# Sequence Changes at the Interface of a Nanobody and a Bacterial Cold Shock Domain

The target was a bacterial cold shock domain-containing protein.

Target sequence: MSDRLNGIVKWFSNAKGYGFIQPDEGDDVFVHHADIEMDGYRTLTEGEAVTFELVDNGTKGPRAQAVRRA

Starting nanobody, numbered sequentially along the chain: QVQLVESGGGLVQAGGSLRLSCAASERIFSFGAMGWFRQAPGKEREFVAAIYVGYGVTDYADSVKGRFTISRDNNKNTISLQMNSLKPEDTAVYYCAATRSTPKDFEAADFDHWGQGTQVTVSS

The predicted pose of the binder on its target:
């Protein structure tokens, strides 16, 4: 929680509706299409720079929220 | 070193069910993904089902969708494959596999750890 982090989209699948972000530091972070902030169709492209808020409650893998293109 | 041990294989009539289990020698949430592959004689090892273990998100080969269900049990350090409505073409050795990465598509080359396999035979 708190500050925004930087990362690169590892992959995102429109068909699956989710993907993973590789942050500057740490393990890959799950992203669901619903947590992408943009107008129109919510999607990401492999290799794209993004910022996001990390949610890590310790019992599930880390998740990205409020994901925006950098 | 990671060890994966499959169980639950056997002989079953077409239309029947089996449940496969895979026990891991370490906590499964240390992996990015785990899954099941199968290999019939004379064929390449093919993807069946996978789960991103920390997230519970699953994926299936088209040939098994609606018939097979992958699940996890973090307390037992296992994943399972419930196989319903089995067909003779499901006959194969089934392998449990694990990777520490988060692959987009599940190819055998993406997985670093493999079990010894368990035979599933579906008779007509």
């Amino acid at each position: 929680m708190s500050d925004r982090l930087n990362g690169i989209v590892k992959w995102f699948s429109n068909a699956k509706g989710y993907g993973f972000i590789q942050p500057d530091e740490g393990d890959d972070v799950f992203v669901h299409h619903a947590d992408i902030e943009m107008d129109g169709y919510r999607t990401l492209t492999e290799g794209e720079a993004v910022t996001f808020e990390l949610v890590d409650n310790g019992t599930k893998g880390p998740r990205a929220q409020a994901v925006r293109r950098a | 070193q990671v060890q994966l041990v499959e169980s639950g294989g056997g002989l079953v009539q077409a239309g029947g069910s089996l449940r496969l289990s895979c026990a891991a020698s370490e906590r499964i949430f240390s992996f990015g993904a785990m899954g099941w592959f199968r290999q019939a004689p004379g064929k390449e090892r093919e993807f069946v089902a996978a789960i991103y273990v920390g997230y519970g998100v699953t994926d299936y080969a088209d040939s098994v969708k609606g018939r097979f269900t992958i699940s996890r049990d973090n307390n037992k350090n296992t994943i399972s494959l419930q196989m319903n409505s089995l067909k003779p073409e499901d006959t194969a050795v089934y392998y449990c596999a694990a990777t520490r990465s988060t692959p987009k598509d599940f190819e055998a080359a993406d997985f670093d750890h493999w079990g010894q396999g368990t035979q599933v035979t579906v008779s007509s």

All structures and effects on binding described here were inferred from computational predictions, and none was measured.

## CDR2 and the aromatic surface

Round 1 introduced Y55N/F106I, and the predicted verdict was a loss. In CDR2, Y55 had rested against target F20, F30 and G61 and hydrogen-bonded to the P62 backbone. The small, polar asparagine kept only F30, and the backbone bond between binder G54 and target G61 also disappeared. F106, in CDR3, had only grazed target K16, so position 55 was the likelier cause. The starting design remained the parent.

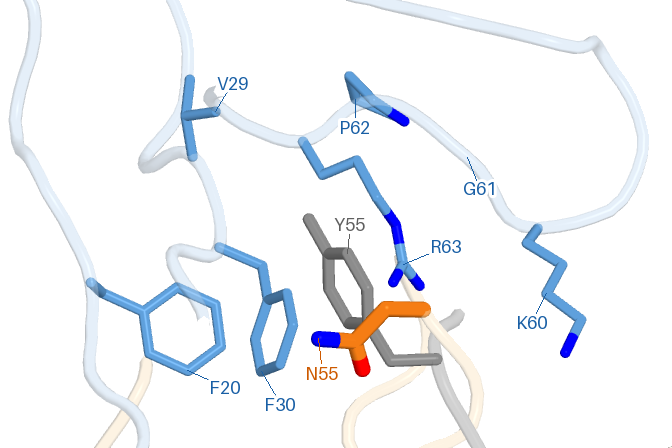
Y55N near target F20, F30, G61 and P62, with the old side chain gray, the new one orange and target residues blue. Dashes in these pictures mark polar contacts in a single prediction; the text goes by what most predictions agree on, which may be fewer bonds.

In round 2, the computed effect of Y55L/T102Y on binding was unfavorable. Leucine preserved the packing at position 55 but could not donate a side-chain hydrogen bond to target P62. In CDR3, tyrosine packed against target F20 and D28 but gave up the hydrogen bonds of T102 to K10 and D28. Either polar loss could have mattered.

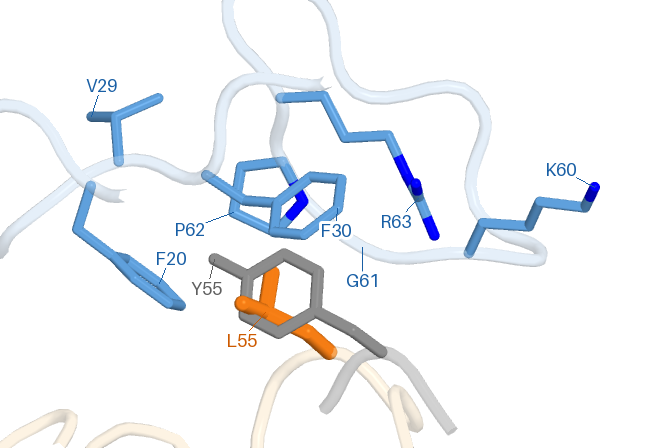
Y55L beside target F20, F30, G61 and P62.

With Y52L/V57I in round 3, the predicted affinity rose, and this variant became the parent. L52 retained target Y18 and F20 but let go of W11, while I57 met Y18 and F30 as valine had. Binder T102 also gained packing against target D28. The larger isoleucine may have covered the aromatic surface better, although neither mutation was tested alone.

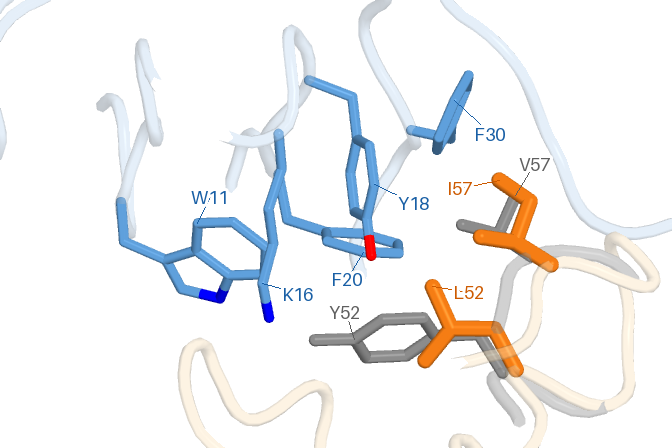
Y52L/V57I among target W11, Y18, F20 and F30.

## The contacts around target D27 and D28

Introduced in round 4, F29W/T102V was a predicted setback. Valine resembles threonine in shape but lacks its hydroxyl. It kept target F20 and the backbone bond to W11, but lost K10 and D28, suggesting that shape alone was insufficient. In CDR1, W29 lost the faint contact of F29 with target T59 and K60. New packing between binder Y55 and target R63 did not compensate.

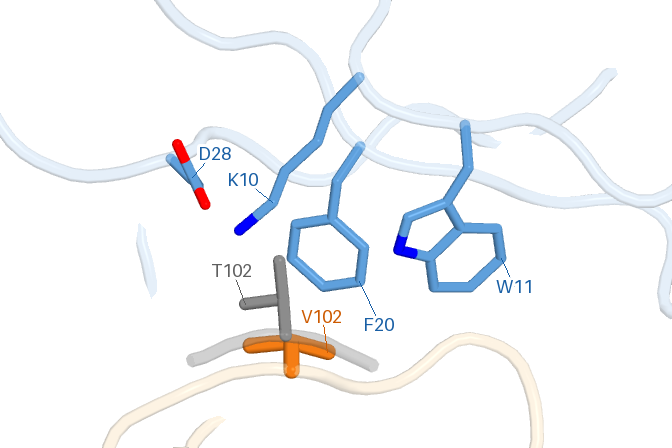
T102V beside target K10, W11, F20 and D28.

The G54R/Y55W variant of round 5 outperformed the parent in modelled binding and replaced it. R54 kept the backbone bond to target G61, packed against that residue and added a salt bridge to D27. W55 covered target F20, F30, G61 and P62 as tyrosine had, and its ring NH could supply the bond to the P62 backbone. The charge pair and the broader ring were both plausible contributors.

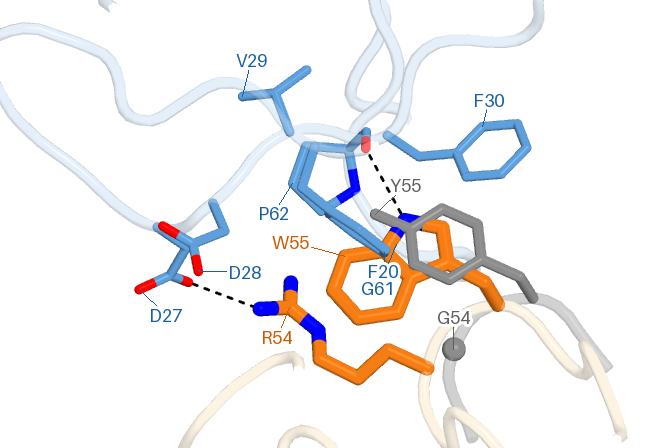
G54R/Y55W with target F20, D27, F30, G61 and P62.

In round 6, the sequence containing T102G/F106Y was predicted to bind far more loosely. Glycine retained only the backbone bond to target W11, abandoning K10, D28 and F20. Since Y106 merely lost a marginal contact with target K16, removal of the threonine side chain probably dominated.

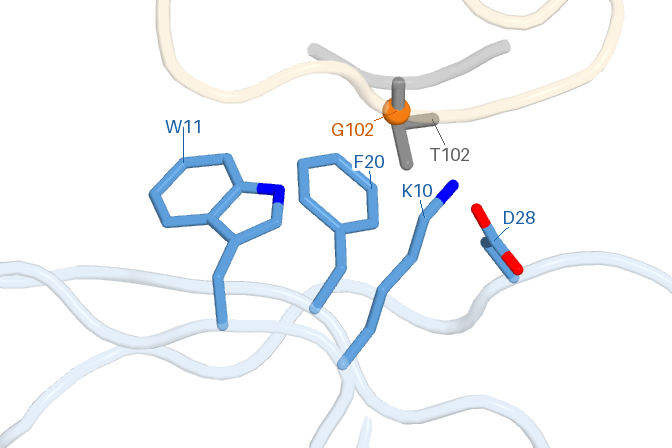
T102G near target K10, W11, F20 and D28.

## The flanks of the aromatic patch

For R54F/D59W, in round 7, the computed verdict was a large loss. The binder's salt bridges from R54 to target D27 and from D59 to target K16 gave way to packing, F54 against G61 and P62 and W59 against K16. Binder D105 picked up a salt bridge to K16, while T102 lost its packing on target D28. Aromatic bulk appeared a poor substitute for complementary charge.

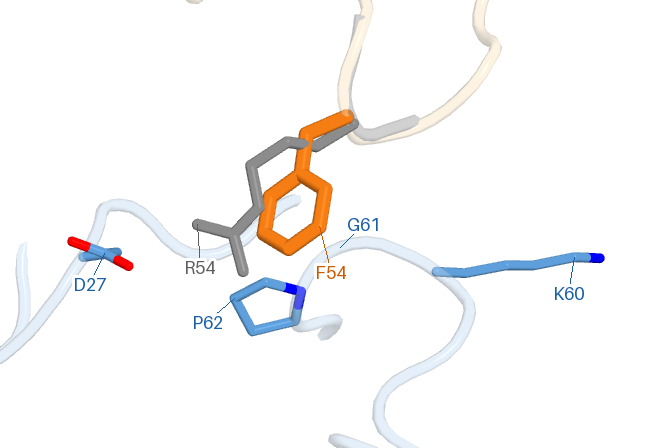
R54F near target D27, G61 and P62.

Round 8 brought L52Y/A108V, whose predicted effect was favorable, and both mutations were carried forward. The restored tyrosine reached target W11 again, alongside Y18 and F20, although binder R54 no longer packed on target G61. Position 108 in CDR3 had no persistent target contact before or after. The ring at 52 was the more evident explanation, which suggested that the round 3 gain had come from V57I.

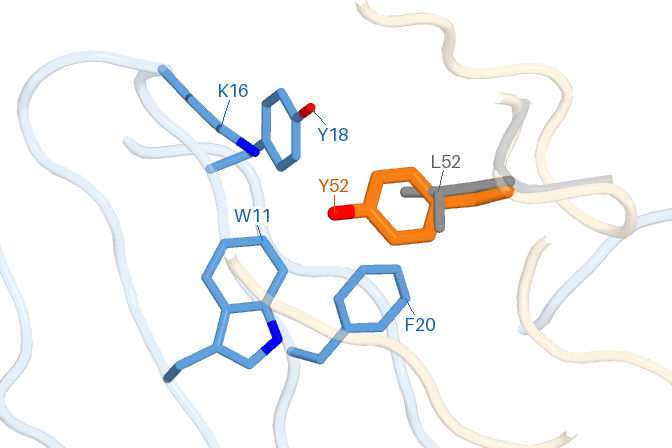
L52Y against target W11, Y18 and F20.

With W55F/D105Y in round 9, the modelled affinity fell sharply. Phenylalanine packed against the same target residues as tryptophan but had no donor for the P62 backbone. Y105 lost a slight contact with target K16, and the parent's hydrogen bond from binder S101 to target K10 vanished. Binder R54 gained packing on target D27, yet the polar losses apparently counted for more.

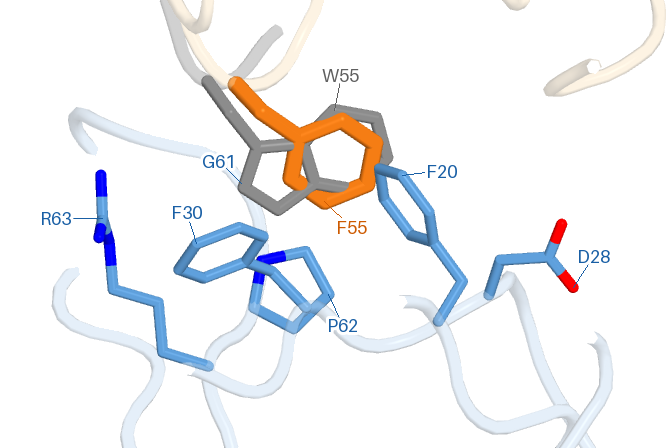
W55F beside target F20, F30, G61 and P62.

## CDR3 along the strand from target K10 to S13

In round 10, F29L/K104R was a neutral change for predicted binding, and the parent was retained. R104 lost packing on target S13 but kept W11 and the backbone bond to K16, a bond that needs no particular side chain. At binder position 29, only a glancing contact with target T59 was lost.

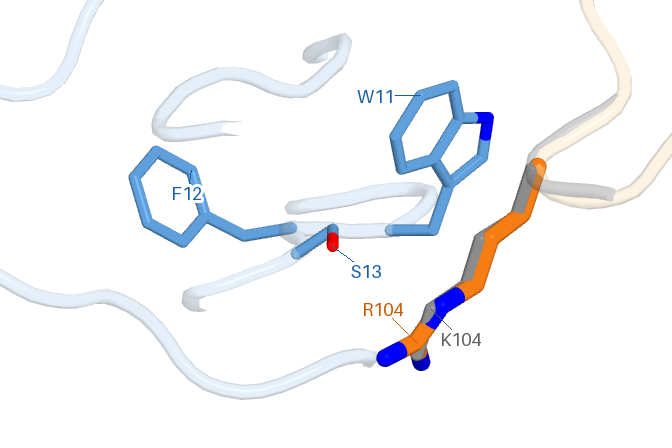
K104R near target W11, F12 and S13.

The D59P/T102G variant of round 11 greatly underperformed the parent in the prediction. Proline removed the salt bridge to target K16 and only brushed Y18. G102 bonded through its backbone to target W11 and D28, but lost F20, and both it and binder S101 lost K10. With polar contacts missing from two loops, neither mutation could be singled out.

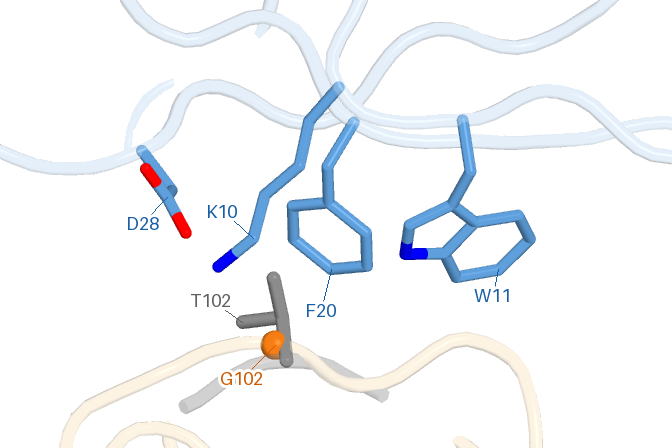
T102G alongside target K10, W11, F20 and D28.

The sequence containing R54N/W55F, in round 12, was expected to bind much less tightly. Uncharged N54 kept the backbone bond to target G61 but not the D27 salt bridge. F55 again preserved the packing without the P62 hydrogen bond, and binder S101 released target K10. As in round 9, an aromatic ring alone seemed inadequate at 55.

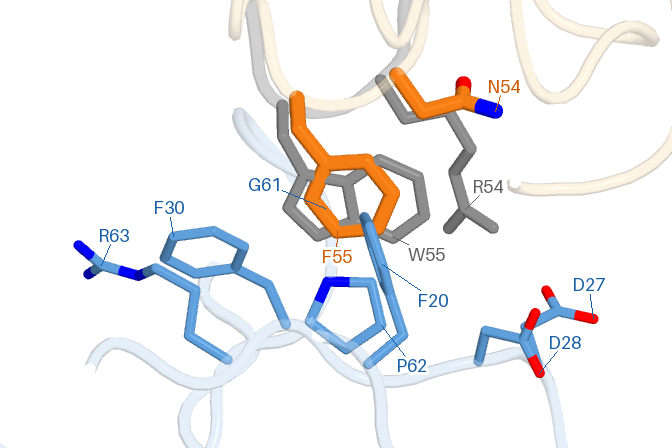
R54N/W55F with target F20, D27, F30, G61 and P62.

Round 13 tested T102Y/P103L, and the predicted verdict was a large loss. Y102 kept the backbone bond to target W11 and packed on F20 and D28, but its longer side chain did not reproduce threonine's bonds to K10 and D28. The bond from binder S101 to K10 also disappeared. L103 skimmed target W11 as proline had, though replacing proline may have loosened the loop.

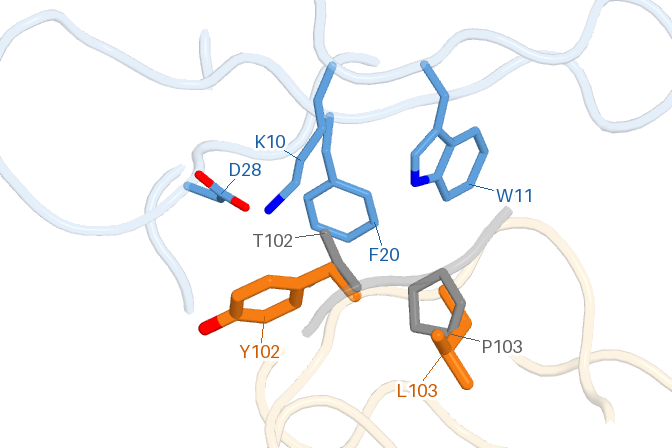
T102Y/P103L near target K10, W11, F20 and D28.

In round 14, the computed effect of Y52I/T102S was strongly unfavorable. I52 held target Y18 and F20 but missed W11. Serine preserved the contacts with target D28, W11 and F20, yet neither it nor binder S101 bonded to K10. Binder W55 gained a bond to the target G61 backbone. A small hydroxyl side chain at 102 may not have been enough, although the lost ring at 52 confounded that reading.

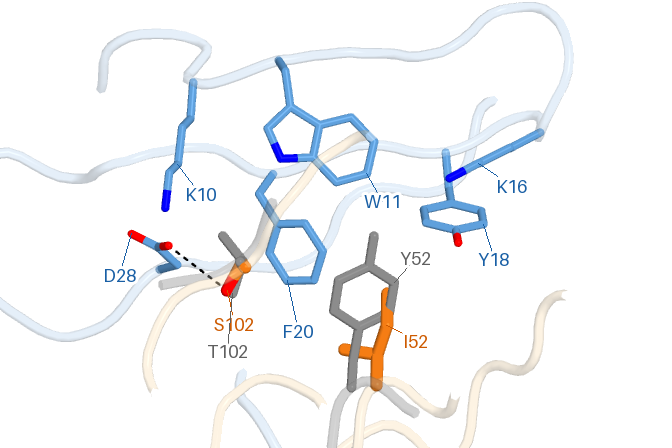
Y52I/T102S among target K10, W11, Y18, F20 and D28.

## The site beside target P62 and the interface rim

With W55Y/K104R in round 15, the predicted affinity fell. Tyrosine kept all of tryptophan's partners, including the bond to target P62, and added R63, while R104 again lost target S13. Because K104R had been tolerated in round 10, W55Y was the likelier cause. Its contacts did not explain the decline, though the smaller ring may have buried less surface.

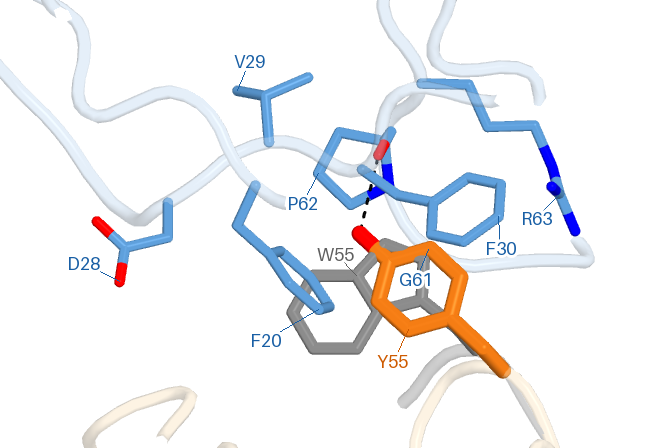
W55Y beside target F20, F30, P62 and R63.

Introduced in round 16, W55K/K104Y was a severe setback for modelled binding. No reliable binding arrangement emerged, so the new contacts could not be assessed. The parent's W55 had covered target F20 and F30, and its K104 had lain against W11 and S13. A flexible, charged lysine probably suited the nonpolar site at 55 poorly.

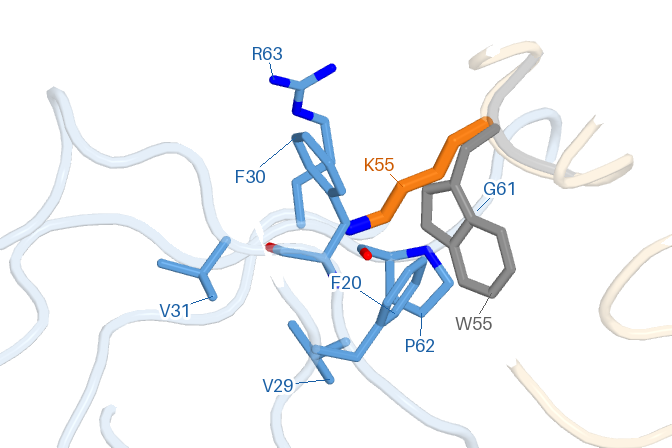
W55K, superimposed on the parent's pose, near target F20, F30, P62 and R63.

The W55R/D59S variant of round 17 fell far short of the parent in predicted binding. R55 kept target F30, packed on K60 and R63 and bonded to the K60 and G61 backbones, but left F20 and P62. Its positive charge also lay close to that of R63, a likely repulsion. S59 gave up the salt bridge to target K16, and binder R54 lost its backbone bond to G61.

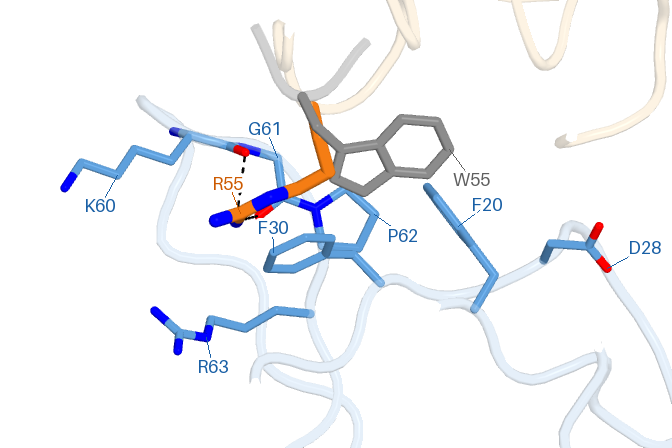
W55R near target F20, F30, K60, G61 and R63.

In round 18, the sequence containing I57M/K104E was predicted to bind about as tightly as the parent, which was kept. Methionine added target F20 to the Y18 and F30 contacts of isoleucine. E104 lost target S13 but retained W11 and the backbone bond to K16. Unless the two effects cancelled, the charge at 104 mattered little.

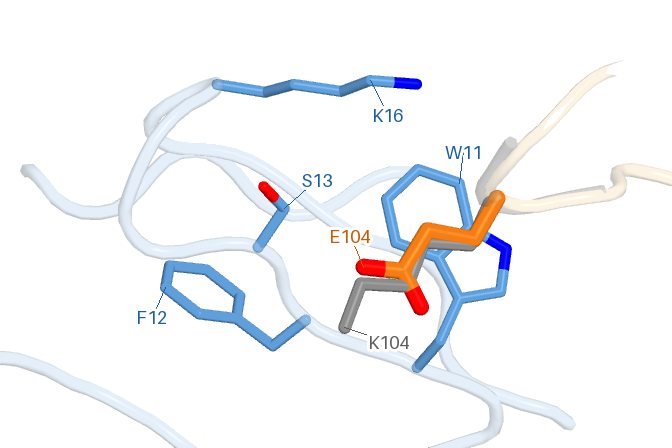
K104E near target W11, S13 and K16.

For F29P/D105Y, in round 19, the computed verdict was neutral, and the parent stood. Binder F29 and D105 had made only marginal contact with target T59 and K16, respectively, and neither replacement engaged the target steadily. This tolerance of D105Y pointed to W55F as the main cause of the loss in round 9.

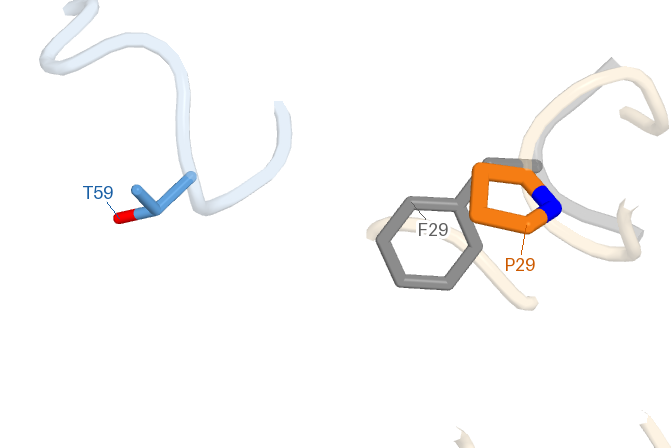
F29P near target T59.

## What the target favors in a binder

The best design came from round 8 and differed from the start by G54R/Y55W/V57I/A108V. It had a confidently modelled interface and was predicted to bind far better than the starting nanobody.

Final sequence: QVQLVESGGGLVQAGGSLRLSCAASERIFSFGAMGWFRQAPGKEREFVAAIYVRWGITDYADSVKGRFTISRDNNKNTISLQMNSLKPEDTAVYYCAATRSTPKDFEVADFDHWGQGTQVTVSS

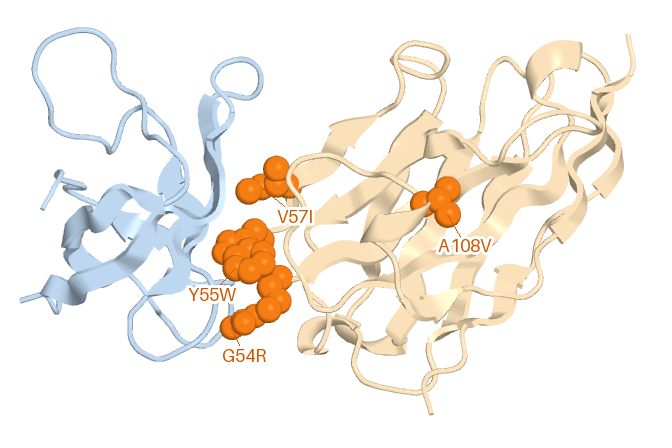
The whole final complex, with the target pale blue, the binder pale orange and side chains that differ from the start as orange spheres.

The predictions favored a CDR2 that covered the target's aromatic surface: tyrosine at 52 against W11, Y18 and F20, and a sizeable aliphatic residue, isoleucine or methionine, at 57 against Y18 and F30. At 55 they favored tryptophan, which combined broad packing with a hydrogen bond to the target P62 backbone. Complementary charges flanked this patch, with binder R54 facing target D27 and binder D59 facing target K16. In CDR3, the preferred residue at 102 was threonine, which bonded to target K10 and D28 while packing on F20, with binder S101 also engaging K10.

The changes to avoid, on these predictions, were replacing T102, removing either salt bridge, and placing a smaller, donor-free or positively charged side chain at 55. Binder positions 29 and 105 appeared permissive, and 104 accepted arginine or glutamate. Because the mutations were made in pairs, these preferences for single positions remained inferences.